Interviewer: The target is the molybdopterin synthase sulfur carrier subunit: MTNSSSITVLYFAQVAELVGTRQENWPLSAELSVADWVESLVARYPQLAPLQRRLKIAVNQEYAHKQTLIRVGDEVAVFEPVTGG

The starting antibody Fv is: VH: EVQLVQSGAEVKKPGASVKVSCKASGYNITDYWTHWVRQAPGQGLEWIGGILIKRGRIKYRQKFQGRVTMTADTSTSTVYMELSSLRSEDTAVYYCARLDRTYIGGLIIIVFAVWGQGTLVTVSS VL: DVQVTQSPSSLSASVGDRVTITCRSSQSILYYGGNNYASWYLHKPGKAPQLLIYLASNRYSGVPDRFSGSGSGTDFTLTISSLQPEDFATYYCMQKLIDEKTFGQGTKVEIK

Modelled complex:
Amino acid sequence: MTNSSSITVLYFAQVAELVGTRQENWPLSAELSVADWVESLVARYPQLAPLQRRLKIAVNQEYAHKQTLIRVGDEVAVFEPVTGG
Amino acid sequence: EVQLVQSGAEVKKPGASVKVSCKASGYNITDYWTHWVRQAPGQGLEWIGGILIKRGRIKYRQKFQGRVTMTADTSTSTVYMELSSLRSEDTAVYYCARLDRTYIGGLIIIVFAVWGQGTLVTVSS
Amino acid sequence: DVQVTQSPSSLSASVGDRVTITCRSSQSILYYGGNNYASWYLHKPGKAPQLLIYLASNRYSGVPDRFSGSGSGTDFTLTISSLQPEDFATYYCMQKLIDEKTFGQGTKVEIK
């Protein structure tokens, strides 16, 4: 169990496949918006760029908007809806 | 089996406080938000607030800030909502609900799917 | 001060009717990945609310096909394609507004 300056990131479905893991600790020293954090996510995993506009973000089990702040110790979930059926 | 069972009905006088319990079974209450929603007679549903123990997060609707306190006792798997300085308009059925996070078909469902049975709180002189 | 308003407040209908309920927030709520964060609940007296629709258009497990949701941005719609006897209830939309969960005032669907 780590309590250092980080957040826990959870990846689901195709996002997990593209990233190559379902979970990681992501270093975070100060709070930032979801919008800014997603830019960092895509910079780290450029293979997510084609999905970026369809990504859904939850912070601490609640759907987030662009200005939602991510703080140290938060859980951030990254997923996309499956289209079709 | 996931369940939420609430404490029994309460009758209180204006100015008093009430503490409603919500006992969970079938899961670890630290992993999920527990939220509280009430319905006054003839009124719609009204969100009050919620607590997420694992992340140390508590949220209260602004209207209730300063009058509501949410706590938990993990040893008994119970979440509490205490509302102070009661007024007659606080007469309502109070529900606890778990905010579910469920993976279905590549989606994360973040919704209130599991609810307690409700607790009637009556505030009258 | 963001509010969520449902229309109509009540309606009378017969079994087999198509029912449409709308839900509007007073401000645009921009969620990452779009504006599709409305959910719909059914509520009957003496019972806990029941989830019907999440993320604007997805039916929750066990919800019959006659229930559908649509919309984005500030405007969302719940449709019951063919009303059944068990569907007479009050329906609530809920939207997350910043850090608060906000229910619409409800729509009571009554038997004609």

Designer: Every structure and binding outcome here comes from computation, not measurement.

Interviewer: The first mutant has I to L at positions H:108 and H:109, numbering each chain sequentially, with H: for heavy, L: for light and no prefix for the target. How does it fare?

Designer: It ranks level with the start, which remains our reference. H:L108 keeps the backbone hydrogen bond to Y63 and the packing on F79, but loses F12. Either side chain at H:109 only grazes Y63.

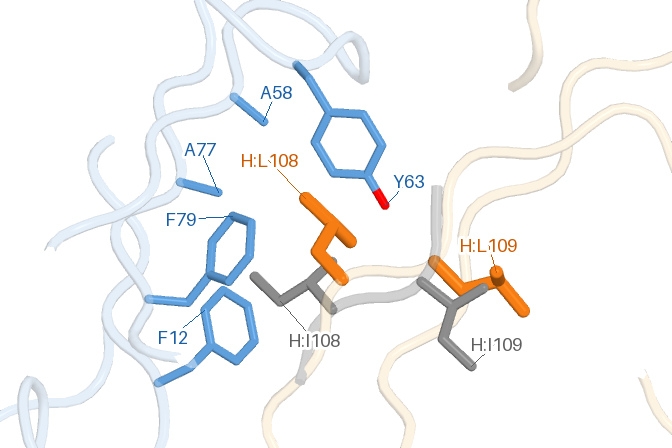
I to L at positions H:108 and H:109 near F12, Y63 and F79, with old side chains gray, new ones orange and target residues blue. The close-ups each come from a single predicted structure, whose polar contacts are dashed; a bond that most other predictions lack is treated as absent in the text.

Interviewer: What about L to I at position H:52 with L to W at position H:107?

Designer: The rank hardly moves. Tryptophan turns a glancing contact into packing against K56, F79 and P81, while H:I52 gives up N60. A gain and a loss may cancel.

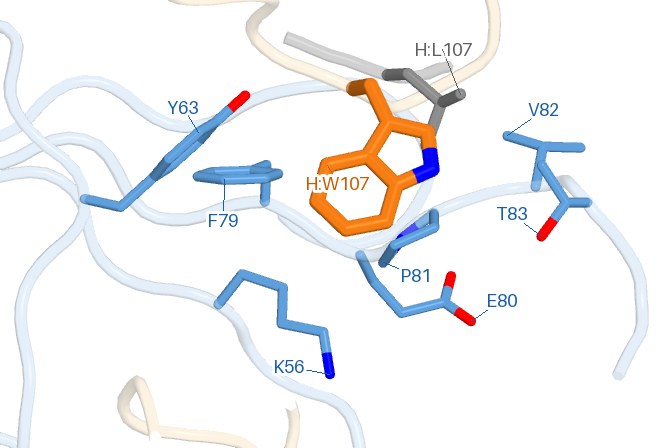
L to W at position H:107, beside K56, F79 and P81.

Interviewer: And L to H at position H:52 with Y to D at position L:32?

Designer: That ranks far lower. L:Y32 lies against hydrophobic V34, A35, V38, L55 and I57, where a short, charged aspartate would probably be costly to bury. But the mutant cannot be placed reliably on the target, and the histidine may share the blame.

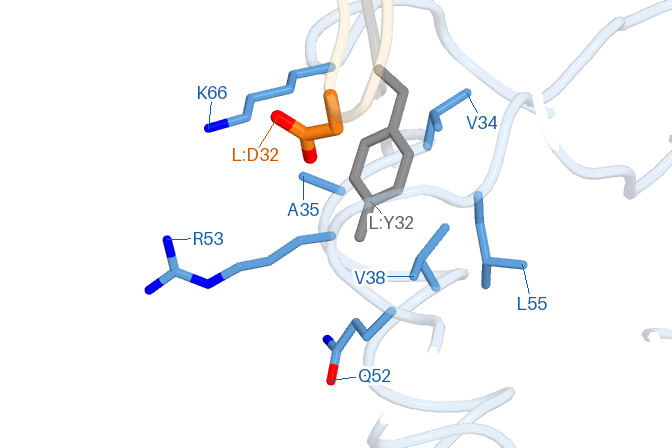
Y to D at position L:32, with V34, A35, V38 and L55.

Interviewer: Suppose it is Y to W at position L:32, plus G to D at position H:105?

Designer: It ties with the reference. Tryptophan covers much the same hydrophobic patch, and its ring NH can donate the new hydrogen bond to the L55 backbone. H:D105 only brushes P81 and V82.

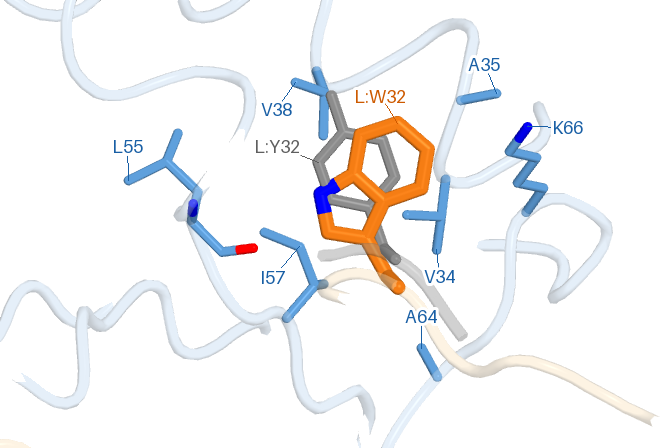
Y to W at position L:32, among V34, V38, L55 and I57.

Interviewer: Does Y to W at position L:32 behave differently with I to L at position H:110?

Designer: No, the rank is again about the same. H:L110 keeps the packing on Q61, E62 and Y63 and adds a backbone bond to Y63. As in the previous mutant, L:W32 bonds to L55 while H:R55 loses its bond to the G73 backbone. Neither mutant is kept.

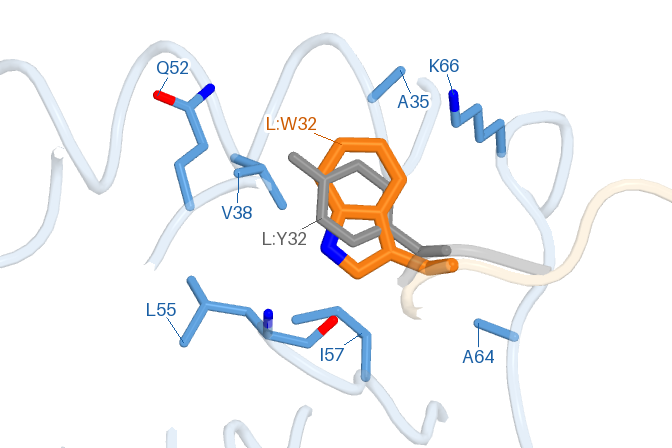
Y to W at position L:32, near A35, L55, A64 and K66.

Interviewer: What does I to V at position H:108 do alone?

Designer: It leaves the ranking essentially unchanged. Valine is one carbon smaller, yet still reaches F12 and F79 and preserves the backbone bond to Y63.

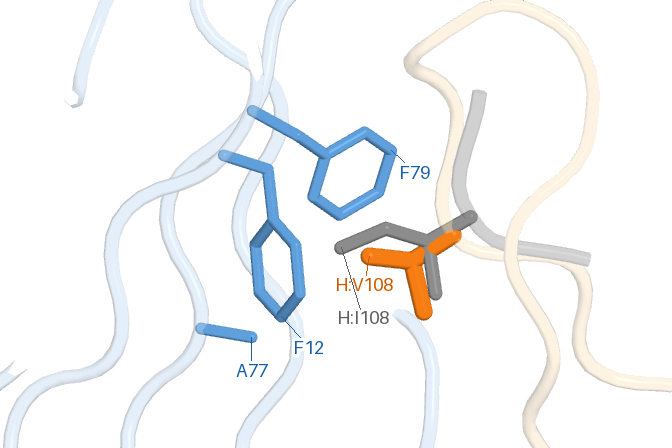
I to V at position H:108, beside F12, A77 and F79.

Interviewer: And Y to G at position L:31?

Designer: This mutant ranks higher and becomes the reference. The ring's packing on Y63, A64 and H65 disappears, but neighboring L:Y32 trades L55 for H65, and H:G105 gains a backbone bond with V82. Glycine may let the loop settle more comfortably, outweighing the lost packing.

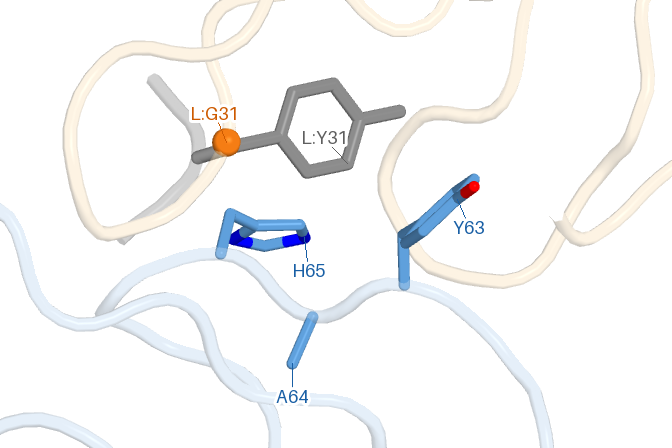
Y to G at position L:31, next to Y63, A64 and H65.

Interviewer: How about K to R at position L:96?

Designer: It ranks no higher or lower to speak of. Lysine only skims E62 and Y63 in this reference, whereas arginine forms a salt bridge with the first and packs against the second. However, H:K59 and H:W33 lose their E62 contacts, so the glutamate seems merely to change partners.

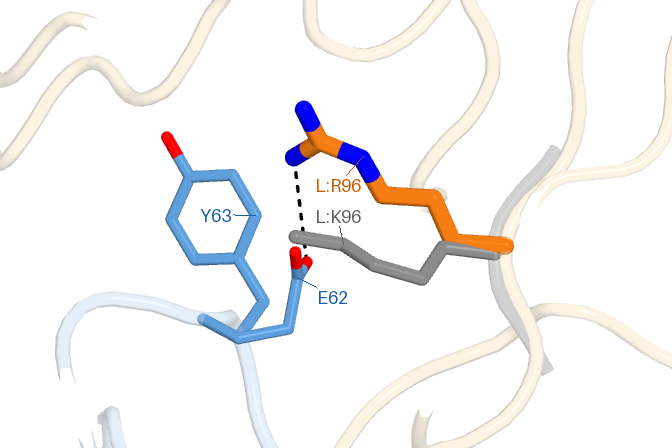
K to R at position L:96, with E62 and Y63.

Interviewer: Next is Y to H at position H:32 with K to N at position L:101.

Designer: The ranking holds steady. Both rings at H:32 scarcely reach Q61. L:N101 gives up a salt bridge to E62, which suggests that this charge pair is dispensable, though new packing of L:I98 on Q67 may compensate.

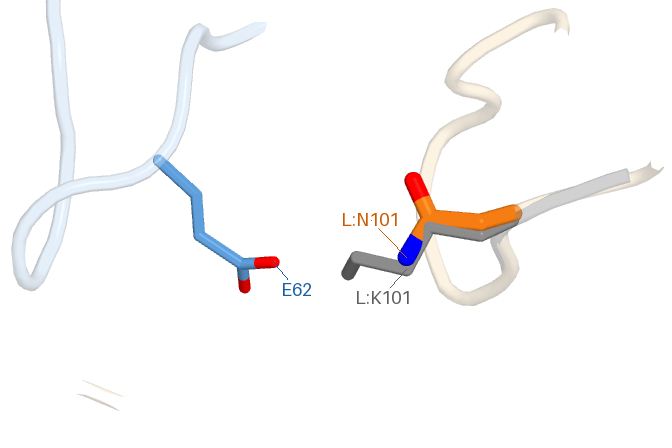
K to N at position L:101, near E62.

Interviewer: What comes of R to T at position H:57 with L to G at position L:30?

Designer: A lower rank. Short, neutral threonine loses arginine's salt bridge to D74 and its hydrogen bond to the V72 backbone, while L:G30 gains a backbone bond with K66. The missing arginine is a plausible cause, but the swaps are not separated.

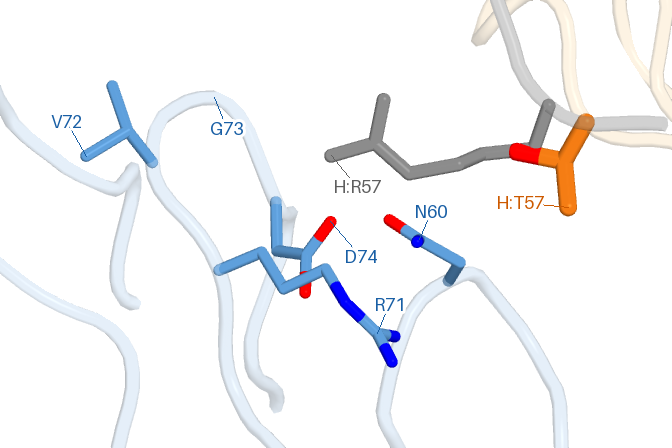
R to T at position H:57, with N60, V72 and D74.

Interviewer: And R to N at position H:55, together with Y to W at position L:32?

Designer: That also ranks lower. Asparagine hydrogen-bonds to N60 but cannot replace the salt bridge to E75. L:W32 still covers its patch and is tolerated in earlier mutants, so suspicion falls on the lost charge.

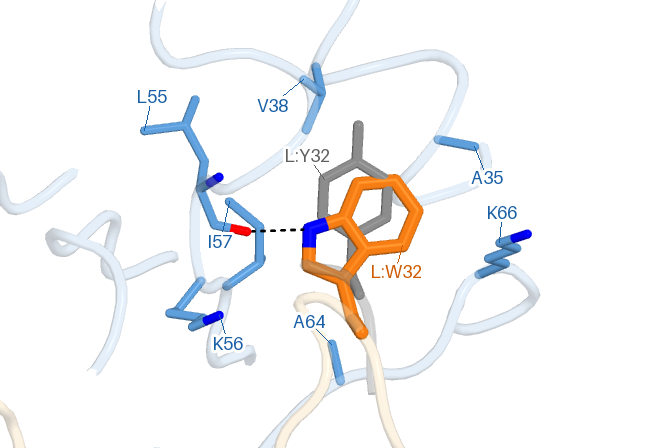
Y to W at position L:32, beside V38, L55, K56 and I57.

Interviewer: Take R to F at position H:101 with L to Y at position H:107.

Designer: The pair ranks higher, and both swaps enter the reference. H:Y107 extends the packing from P81 to aromatic F79. Phenylalanine rests on Q61 as arginine does, removing a charge that has no salt bridge in the outgoing reference, and H:K54 gains one with E75. Either swap could be responsible.

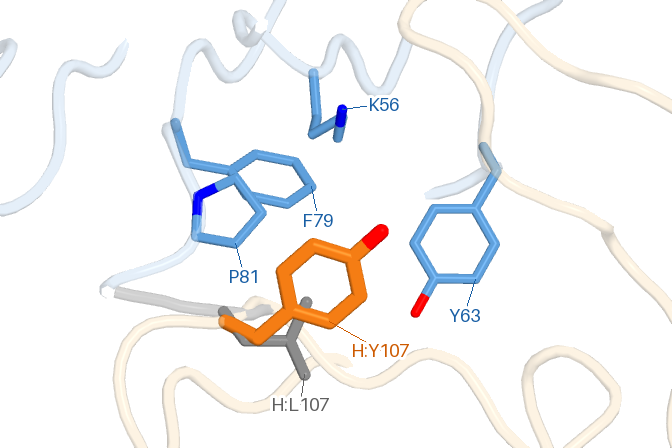
L to Y at position H:107, near F79 and P81.

Interviewer: Does D to S at position H:31 matter?

Designer: It ranks about even. The hydrogen bond to Q61 comes from the binder's backbone, which serine supplies equally well.

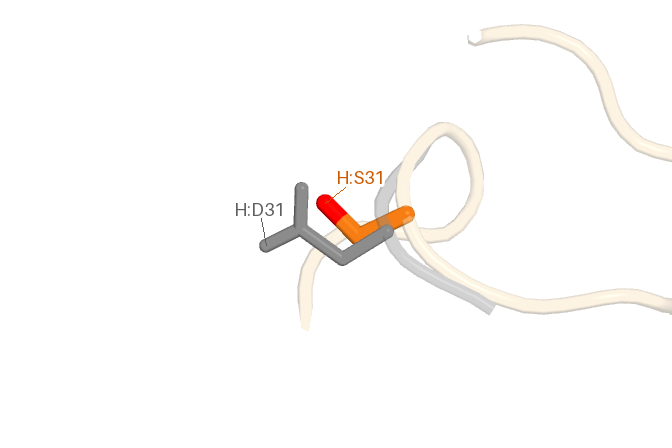
D to S at position H:31, with no target residue close enough to draw.

Interviewer: What about I to W at position H:108 with Y to I at position L:32?

Designer: This one ranks lower. H:W108 retains the contacts with F12, F79 and Y63. L:I32, however, keeps only K66, losing the hydrophobic patch and the backbone bond with A64. Being nonpolar is apparently insufficient there without a ring's reach, although the bulk at H:108 could also hurt.

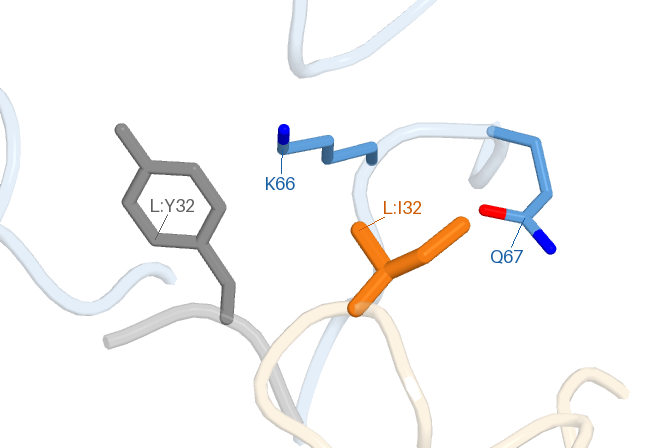
Y to I at position L:32 near K66 and Q67, with the old binder overlaid on the new pose.

Interviewer: And R to D at position H:55 with I to L at position H:108?

Designer: Far lower than the reference. Aspartate loses the packing on N60 and the bridge to E75, and may be repelled by that acidic stretch. H:L108 keeps its contacts and is tolerated in the first mutant, making the charge reversal the likelier cause.

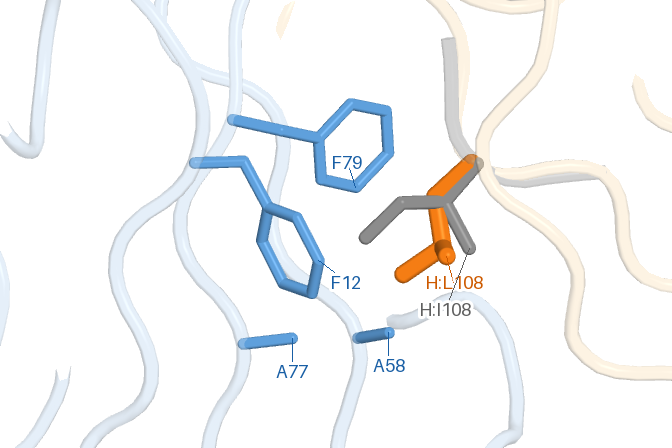
I to L at position H:108, among F12, A58, A77 and F79.

Interviewer: How does F to L at position H:101 fare with K to Y at position L:101?

Designer: It ranks higher, so both swaps are carried forward. Leucine maintains the packing on Q61. Tyrosine replaces the E62 salt bridge with a hydrogen bond and packing, which may suit a glutamate already paired with H:K59. L:L97 also gains a backbone bond to H65. Neither swap can be credited alone.

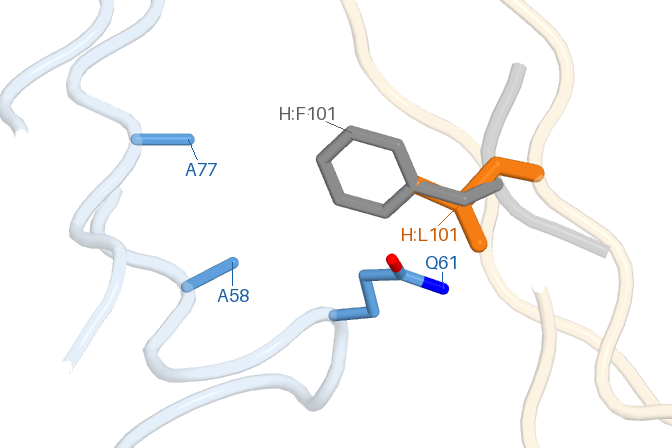
F to L at position H:101, with A58, Q61 and A77.

Interviewer: Then I to W at position H:109 with L to Y at position L:30?

Designer: It ranks far lower. Both positions barely meet the target before or after, but L:Y32 loses H65, and L:Y37 loses its packing and hydrogen bond with A64. The larger rings may disturb neighboring loops, though their own contacts do not explain so large a drop.

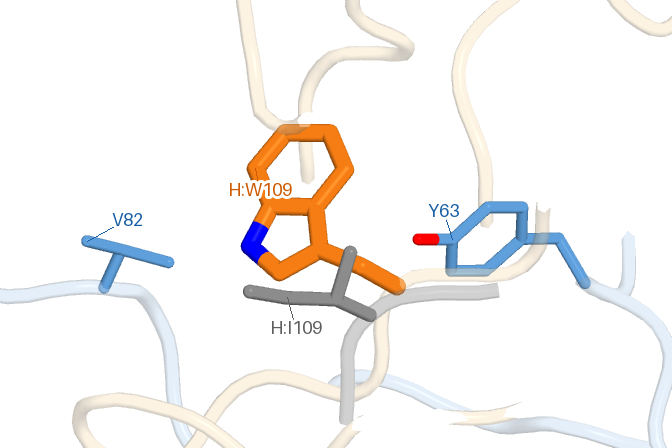
I to W at position H:109, near Y63 and V82.

Interviewer: And K to R at position H:59?

Designer: The rank is much the same, and lysine stays. Either positive side chain makes the salt bridge with E62.

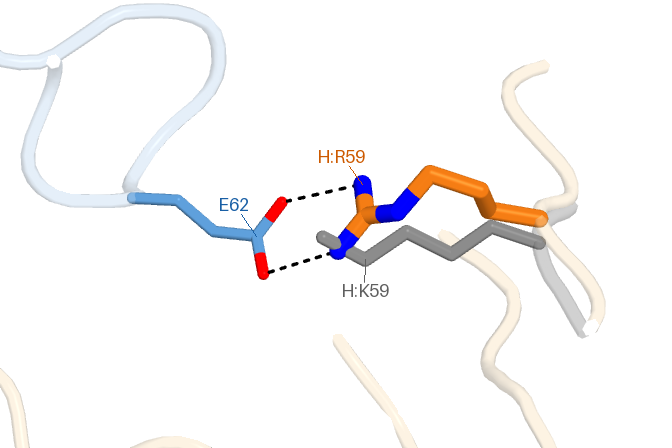
K to R at position H:59, beside E62.

Interviewer: Which design is best overall?

Designer: The current reference, whose predicted binding ranks far higher than the start's. It carries Y to G at position L:31, K to Y at position L:101, R to L at position H:101 and L to Y at position H:107: VH: EVQLVQSGAEVKKPGASVKVSCKASGYNITDYWTHWVRQAPGQGLEWIGGILIKRGRIKYRQKFQGRVTMTADTSTSTVYMELSSLRSEDTAVYYCARLDLTYIGGYIIIVFAVWGQGTLVTVSS VL: DVQVTQSPSSLSASVGDRVTITCRSSQSILGYGGNNYASWYLHKPGKAPQLLIYLASNRYSGVPDRFSGSGSGTDFTLTISSLQPEDFATYYCMQKLIDEYTFGQGTKVEIK

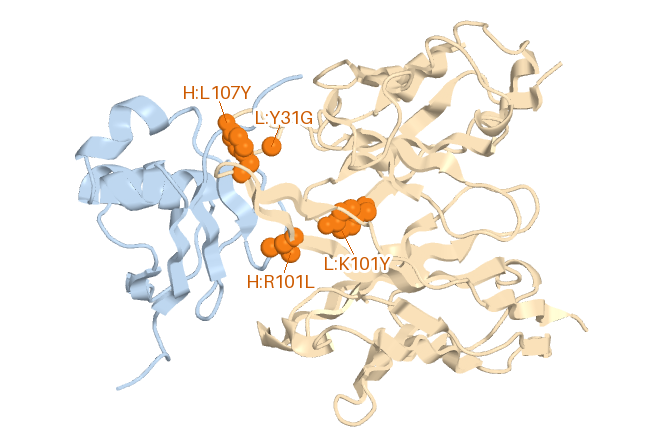
The final complex, with the target pale blue, the binder pale orange and side chains that differ from the start as orange spheres.

Interviewer: So what does this target want from a binder?

Designer: The predictions favor an aromatic side chain, tyrosine or tryptophan, at L:32 against V34, A35, V38 and I57. A second hydrophobic patch, F12 and F79, accepts isoleucine, valine or leucine at H:108, with H:Y107 alongside on E80, P81 and V82. The acidic pair E75 and D74 appears to want arginines at H:55 and H:57. Around Q61 and E62, the favored combination is leucine at H:101, tyrosine at L:101 and a positive charge at H:59, supported by packing from H:W33 and H:I110. At L:31, glycine is preferred to tyrosine.

The warnings come from paired swaps, so they are less certain. The predictions disfavor losing the ring at L:32, removing either arginine, and especially placing an acid at H:55 or L:32, or adding bulky rings at H:109 and L:30 together.